# Substitutions in a minibinder against methylglyoxal synthase

The target, bacterial methylglyoxal synthase: MDKKKRIALIAHDRRKRDLLEWVSFNLGTLSKHELYATGTTGALLQEKLGLKVHRLKSGPLGGDQQIGAMIAEGKIDVLIFFWDPLEPQAHDVDVKALIRIATVYNIPVAITRSTADFLISSPLMNDVYEKIQIDYEEELERRIRKVVEGEEEET

The starting design, a three-helix minibinder of 63 residues: SMTRRERLAEAADRLEPVLMSFEDYTEEDRAEIREILELQRNGEISLDETDRRLKEWYYRRRR

Co-folded model of the target and the binder:
Amino acid sequence: MDKKKRIALIAHDRRKRDLLEWVSFNLGTLSKHELYATGTTGALLQEKLGLKVHRLKSGPLGGDQQIGAMIAEGKIDVLIFFWDPLEPQAHDVDVKALIRIATVYNIPVAITRSTADFLISSPLMNDVYEKIQIDYEEELERRIRKVVEGEEEET
Amino acid sequence: SMTRRERLAEAADRLEPVLMSFEDYTEEDRAEIREILELQRNGEISLDETDRRLKEWYYRRRR
Repeated sequence: MDKKKRIALIAHDRRKRDLLEWVSFNLGTLSKHELYATGTTGALLQEKLGLKVHRLKSGPLGGDQQIGAMIAEGKIDVLIFFWDPLEPQAHDVDVKALIRIATVYNIPVAITRSTADFLISSPLMNDVYEKIQIDYEEELERRIRKVVEGEEEET
Repeated sequence: SMTRRERLAEAADRLEPVLMSFEDYTEEDRAEIREILELQRNGEISLDETDRRLKEWYYRRRR
């Protein structure tokens, strides 16, 4: 990933105040990067802080899914996601989906403010970073060949 | 077009109300934040240096 990171910023409704505070203390670093946010989070950051943010759909209208797709396409370098642990059922699915896809593509993820503090303070935020990428597609192809060859061996 | 000092001042003017809005901050907290933001507003420190000072303040406040 380049020196200028593409950073996705997401907060559930009760975490938006925490995200606003965190962003406020990191404006210098964040202003060097390309920022993406779900619609209501993006509106909050633009309105309160004047940040240049690419606004996606709101969470209820598919903003989380847009971010997940962008991660899969290699268009997001860092995920900052302040999720609400006290809203269990519907939010659990959204959280799992984003964490899963971020893990598959091995991007830096912060789901706590403490992790976000460590991540944003890293010298790597302002430098070129070649992340390690696991080739899951090659692994899946290997599994497919194993199944096909096993069936052929049974003749 | 805006100069560097004007951009720093505008950023401080937008940031200050946000930081003053947090109800758990004391008046001492607010005064210390205002001192840092005034330096940015006057162009004496950059956004990066403001971040560094505000983070240091935040960690000290938690103690």

The site was mostly helical. Target L20, F25, L27 and L49 offered nonpolar surface, while target R17, E21 and K32 supplied charges. At the start, binder helix 1 lay against the leucines, the following loop met target R17 and E21, and helix 3 covered target F25 through T29.

All structures and effects described here came from computation, and none was measured in an experiment. Each step altered the working design, meaning the best one so far, and was compared with it. Only favorable steps were carried forward.

## Step 1: R62V

R62V, near the end of helix 3, was computed to be about neutral. Neither arginine nor valine kept a steady contact with the target, which probably explains why a change of both charge and size mattered so little. The starting sequence remained the working design.

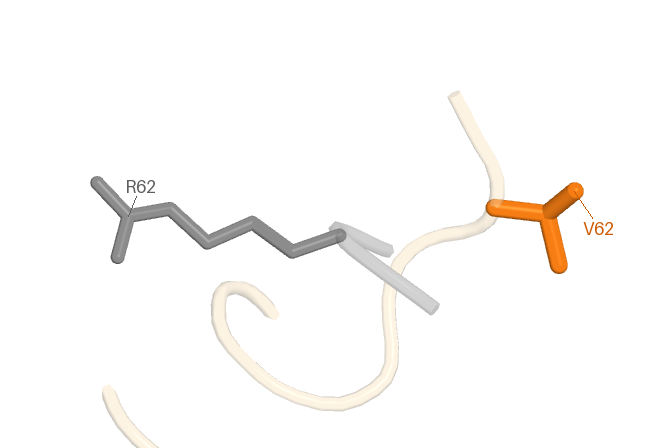
R62V, with the old binder laid onto the new pose, the old side chain gray and the new one orange; target residues, blue in close-ups, are too distant to appear here. Throughout, dashed lines are the polar contacts of just the one model drawn; the text counts only contacts that most of the models share.

## Step 2: L15V

The helix 1 substitution L15V was computed to be strongly unfavorable. Leucine had rested against target S24 and L27, and the variant could not be placed reliably on the target. Valine is shorter and less suited to a helix, so lost reach or a less stable helix could have been responsible.

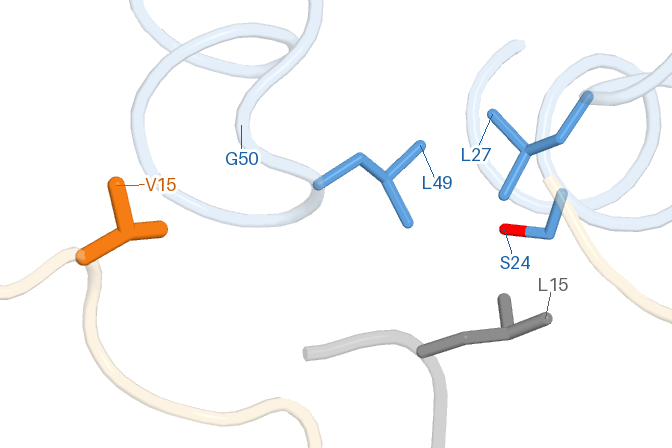
L15V laid onto the earlier design's pose, beside target S24, L27, L49 and G50.

## Step 3: L19F and R53Y

Together, L19F in helix 1 and R53Y in helix 3 were computed to be highly unfavorable. Binder L19 had touched target F25, whereas binder R53 had no lasting partner. No dependable binding arrangement emerged for the variant. The larger ring at position 19 may have crowded the interface, but the two effects could not be separated.

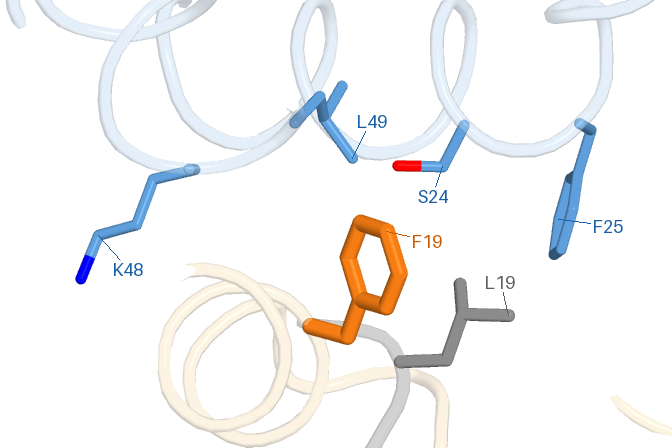
L19F superimposed on the earlier pose, with target S24, F25, K48 and L49.

## Step 4: E23Y and Y58K

Pairing E23Y in the loop with Y58K in helix 3 had a strongly unfavorable computed effect. Binder E23 had only grazed target R17, and the new tyrosine hydrogen-bonded to target E21. Binder K58 still met target F25 and formed a salt bridge with target E21, but it also approached the like charge of target R113. Repulsion and the loss of an aromatic partner for F25 may have outweighed the new polar contacts.

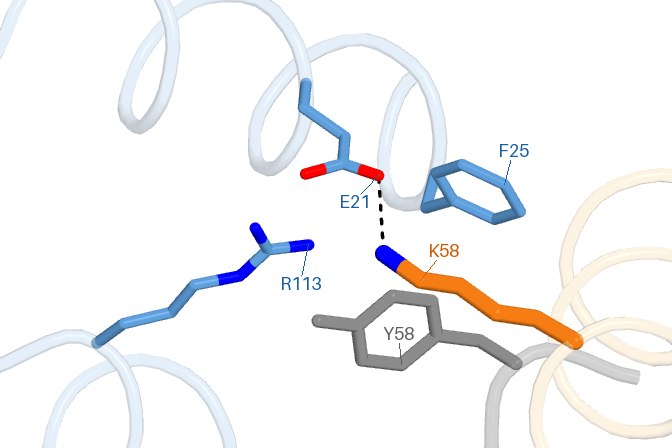
Y58K among target E21, F25 and R113.

## Step 5: R30K and A31E

R30K and A31E, both in helix 2, were computed to be favorable and entered the working design. Neither position held a steady target contact before or after. Elsewhere, binder R4 gained hydrogen bonds to target S31 and the G28 backbone, while binder D48 lost its salt bridge to target K32 and binder D51 lost its bond to the target L27 backbone. Any benefit was presumably indirect, and the contacts did not clearly explain it.

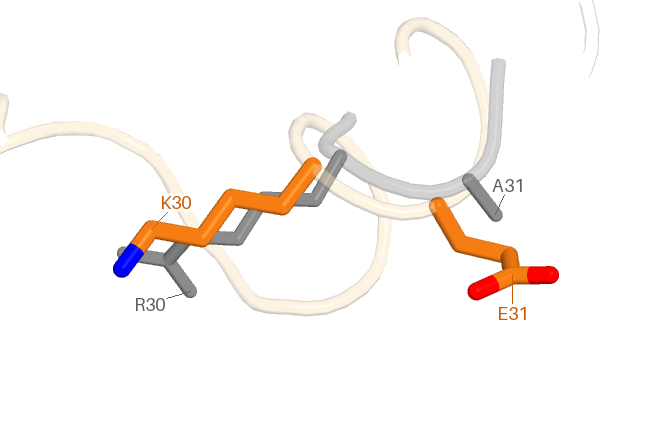
R30K and A31E, with no target residue near enough to be drawn.

## Step 6: R7E and D51E

The combination of R7E in helix 1 and D51E in helix 3 was computed to be unfavorable. Binder position 7 lost a hydrogen bond to the target S31 backbone and a contact with target K52. Binder D51 had bonded to the target G28 backbone, and the longer glutamate reached target L27 and T29 as well. A richer local network thus did not ensure a better design, perhaps because of the losses on helix 1.

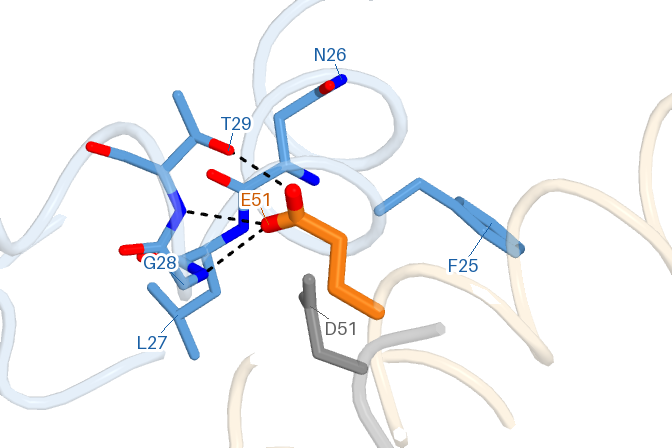
D51E beside the target stretch from F25 to T29.

## Step 7: V18Q and D51Y

V18Q in helix 1, made with D51Y in helix 3, came out as unfavorable in the computation. Glutamine kept valine's contacts with target L20, K48 and L49, but put a polar amide in largely nonpolar surroundings. Tyrosine lay against target L27 and G28 without aspartate's hydrogen bond to the backbone. Either change could have carried the cost.

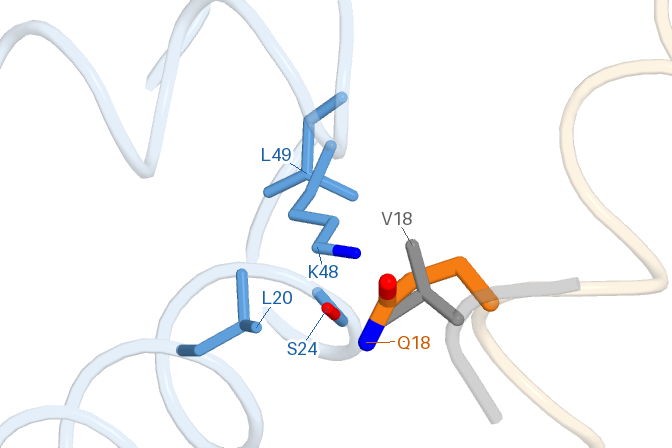
V18Q with target L20, S24, K48 and L49.

## Step 8: F22E

On its own, the loop substitution F22E was computed to be strongly unfavorable. The phenylalanine ring had lain across target R17, L20 and E21. Glutamate made a salt bridge with R17 but gave up that packing and sat near the negative charge of E21. Charged side chains have nonpolar stems, and this patch seemed better served by a ring covering them than by another charge.

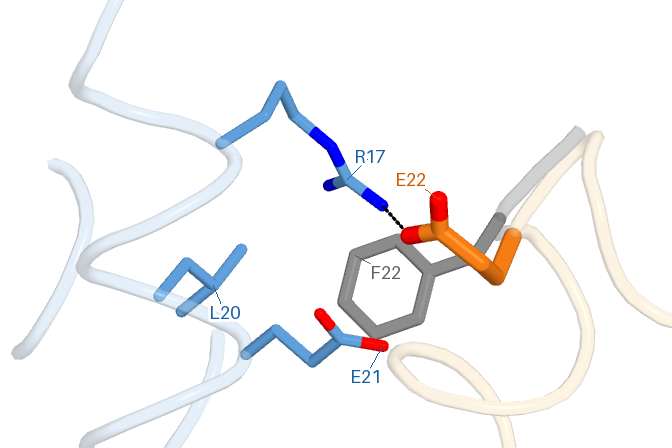
F22E facing target R17, L20 and E21.

## Step 9: R4Y and R14E

The computed effect of R4Y and R14E, both in helix 1, was unfavorable. Binder R4 had hydrogen-bonded to target G28 and S31, while tyrosine found no steady partner. Binder R14 had stretched along target K48, L49 and G50 and bonded to the Q46 backbone, whereas glutamate only brushed K48 and L49. Arginine's length and hydrogen-bond donors probably mattered at one or both positions.

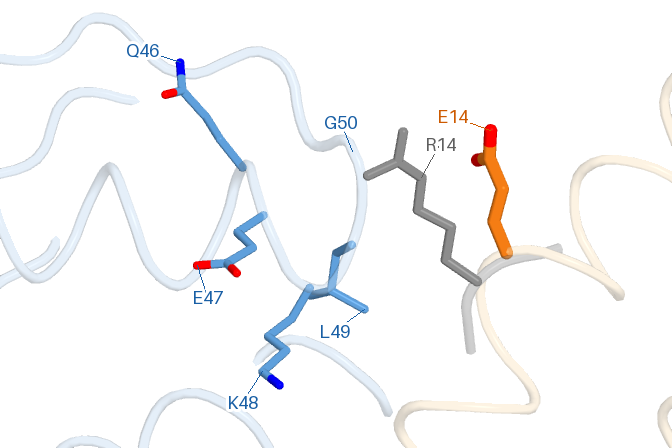
R14E alongside target Q46 through G50.

## Step 10: F22I and Y59F

F22I in the loop and Y59F in helix 3 were jointly computed to be very unfavorable. Isoleucine kept the contact with target E21 but no longer reached target R17 or L20. Binder F59 still touched target D117 but, lacking a hydroxyl, lost the hydrogen bond to target S121. Both substitutions preserved hydrophobic character, yet each removed an interaction that may have been important.

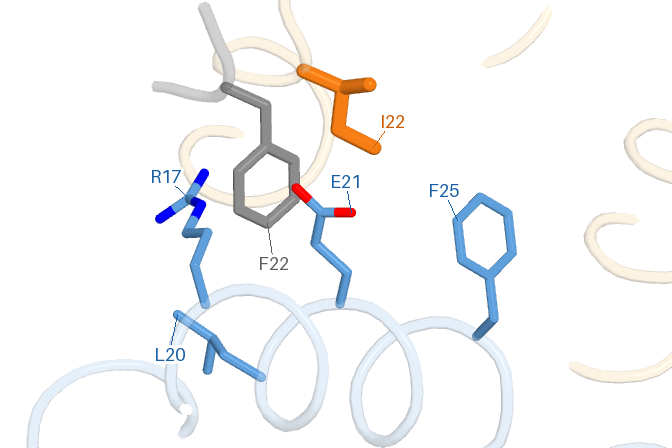
F22I with target R17, L20, E21 and F25.

## Step 11: A11W

A11W in helix 1 was computed to be favorable and joined the working design. Alanine had touched only target L27, and the much larger indole extended to target L51 too, plausibly covering unused nonpolar surface. Binder L47 also settled against target L27 and G28, and binder D48 regained its salt bridge with target K32. The hydrogen bonds from binder R4 disappeared, which suggested that they were dispensable.

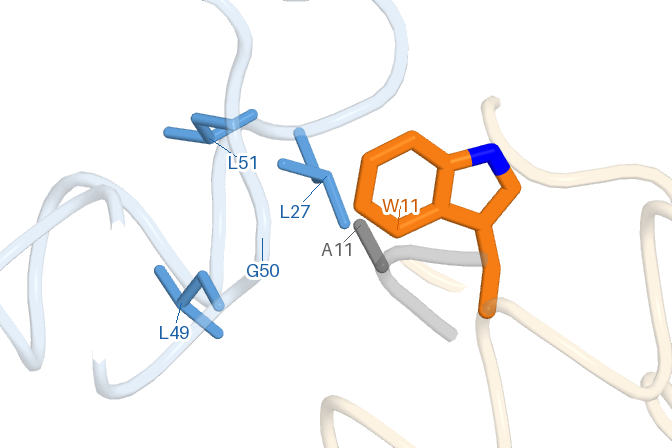
A11W beside target L27, L49, G50 and L51.

## Step 12: L19I and Y59F

Making L19I in helix 1 with Y59F in helix 3 was computed to be strongly unfavorable. Binder L19 had by now only skimmed target S24 and F25, and isoleucine made fuller contact with F25. However, binder position 59 traded a hydrogen bond to target D117 for simple packing, and binder W11 slipped off target L51. Y59F had now featured in two large setbacks, which implicated the hydroxyl without isolating its effect.

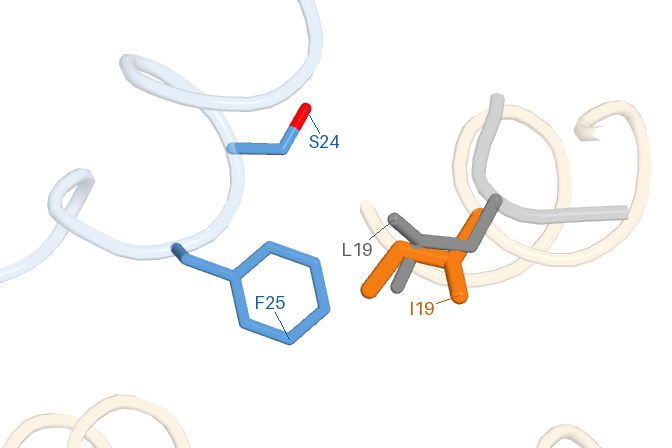
L19I next to target S24 and F25.

## Step 13: W11R and V18Q

Two helix 1 substitutions, W11R and V18Q, gave a highly unfavorable computed result. Arginine stayed against target L27 and hydrogen-bonded to target S31, but lost tryptophan's contact with target L51. Glutamine retained target L20 and L49 while losing target K48. Both brought polar groups to a leucine-rich surface, a likely mismatch, although the share of each was unknown.

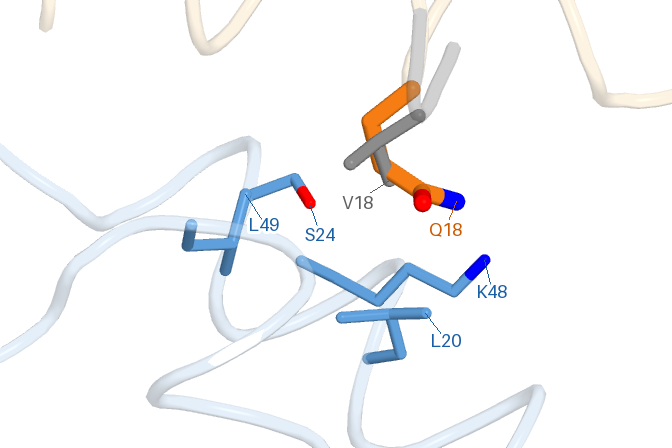
V18Q near target L20, S24, K48 and L49.

## Step 14: W11I and D51T

When W11I in helix 1 accompanied D51T in helix 3, the pair was computed to be strongly unfavorable. The variant's placement was too uncertain for contacts to be read. Binder W11 had spanned target L27 and L51, and binder D51 had hydrogen-bonded to the backbone of target L27 and G28. Isoleucine lacks the indole's reach and threonine lacks the carboxylate, so both attachments may have suffered.

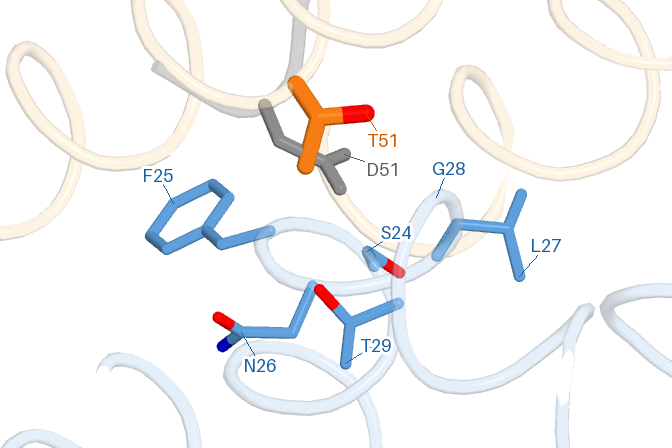
D51T laid onto the earlier design's pose, with target S24 through T29.

## Step 15: D48A and D51M

D48A and D51M, both in helix 3, were computed to be very unfavorable. Alanine gave up the contact with target G28 and the salt bridge with target K32. Methionine still lay against target F25, N26 and L27, but the hydrogen bonds to the backbone were gone. Packing alone apparently could not replace the polar interactions of this pair of aspartates.

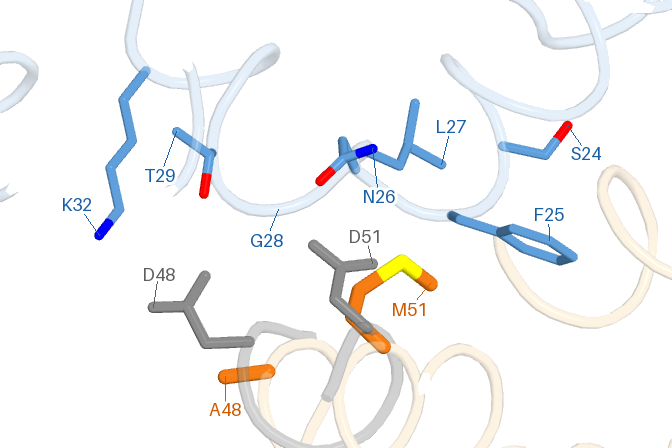
D51M and D48A with target S24 through T29 and K32.

## Step 16: F22L and D48L

For F22L in the loop combined with D48L in helix 3, the computed outcome was strongly unfavorable. Binder L22 touched target E21 and made a backbone hydrogen bond to target R17, but no longer covered R17 as the ring had. Binder L48 contacted target G28, T29 and K32 without the salt bridge. The missing ring, the missing charge or both may have been responsible.

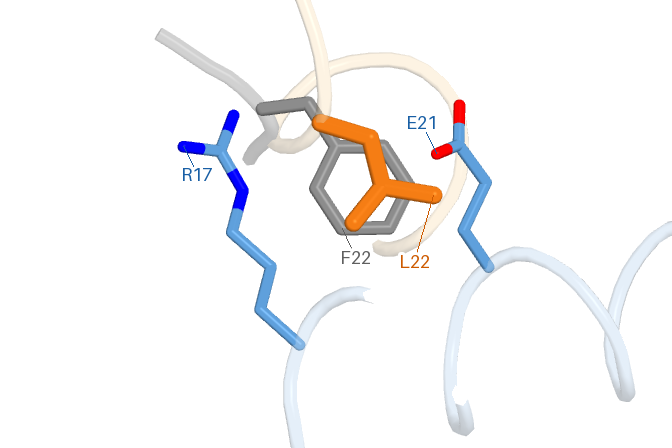
F22L beside target R17 and E21.

## Step 17: Q40L and R53K

Q40L in helix 2 and R53K in helix 3 were computed to be favorable and were kept. Neither position had a steady target contact in either design, though binder Y58 gained a hydrogen bond to target E21. An adjustment within the helical bundle was possible, but the contacts did not reveal how the gain arose or which substitution caused it.

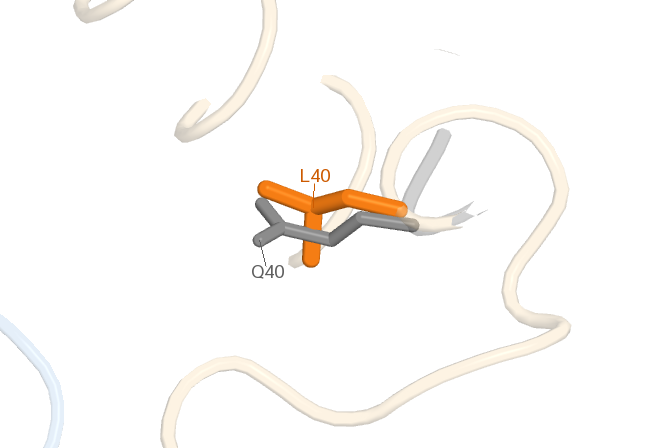
Q40L, with no target residue close enough to be shown.

## The resulting design

The best design carried A11W, R30K, A31E, Q40L and R53K, and was computed to be far more favorable than the start, with a confidently predicted interface. Of these substitutions, only A11W was tested alone, and only it made steady contact with the target.

Its sequence: SMTRRERLAEWADRLEPVLMSFEDYTEEDKEEIREILELLRNGEISLDETDRKLKEWYYRRRR

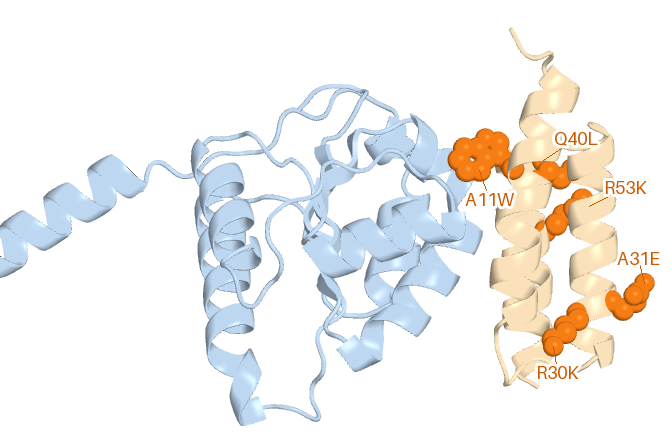
The whole final complex, with the target pale blue, the binder pale orange and the side chains that differ from the start as orange spheres.

## What the predictions favored

On binder helix 1, the predictions favored nonpolar side chains that reached the target's leucines: tryptophan at 11, leucine at 15 and valine at 18, with arginine at 14 lying along target L49 and G50. In the binder loop, they favored phenylalanine at 22 across target R17, L20 and E21. Nearby, binder D24 paired with target R17, and binder Y25 hydrogen-bonded to target E21.

On helix 3, the preferred arrangement combined packing with specific polar groups. Binder L47 met target L27 and G28, and binder L54, K55 and Y58 surrounded target F25. Binder D48 paired with target K32, binder D51 accepted hydrogen bonds from the target backbone, and binder Y59 bonded to target D117.

The clearest changes to avoid were shortening binder L15 to valine and replacing binder F22 with glutamate. With less certainty, the paired steps also argued against polar residues at binder positions 11 and 18, aliphatic residues at 22, lysine at 58, and loss of the aspartates at 48 and 51 or the hydroxyl at 59. In these predictions, a new hydrogen bond or salt bridge seldom made up for disturbing a well-fitted aromatic side chain.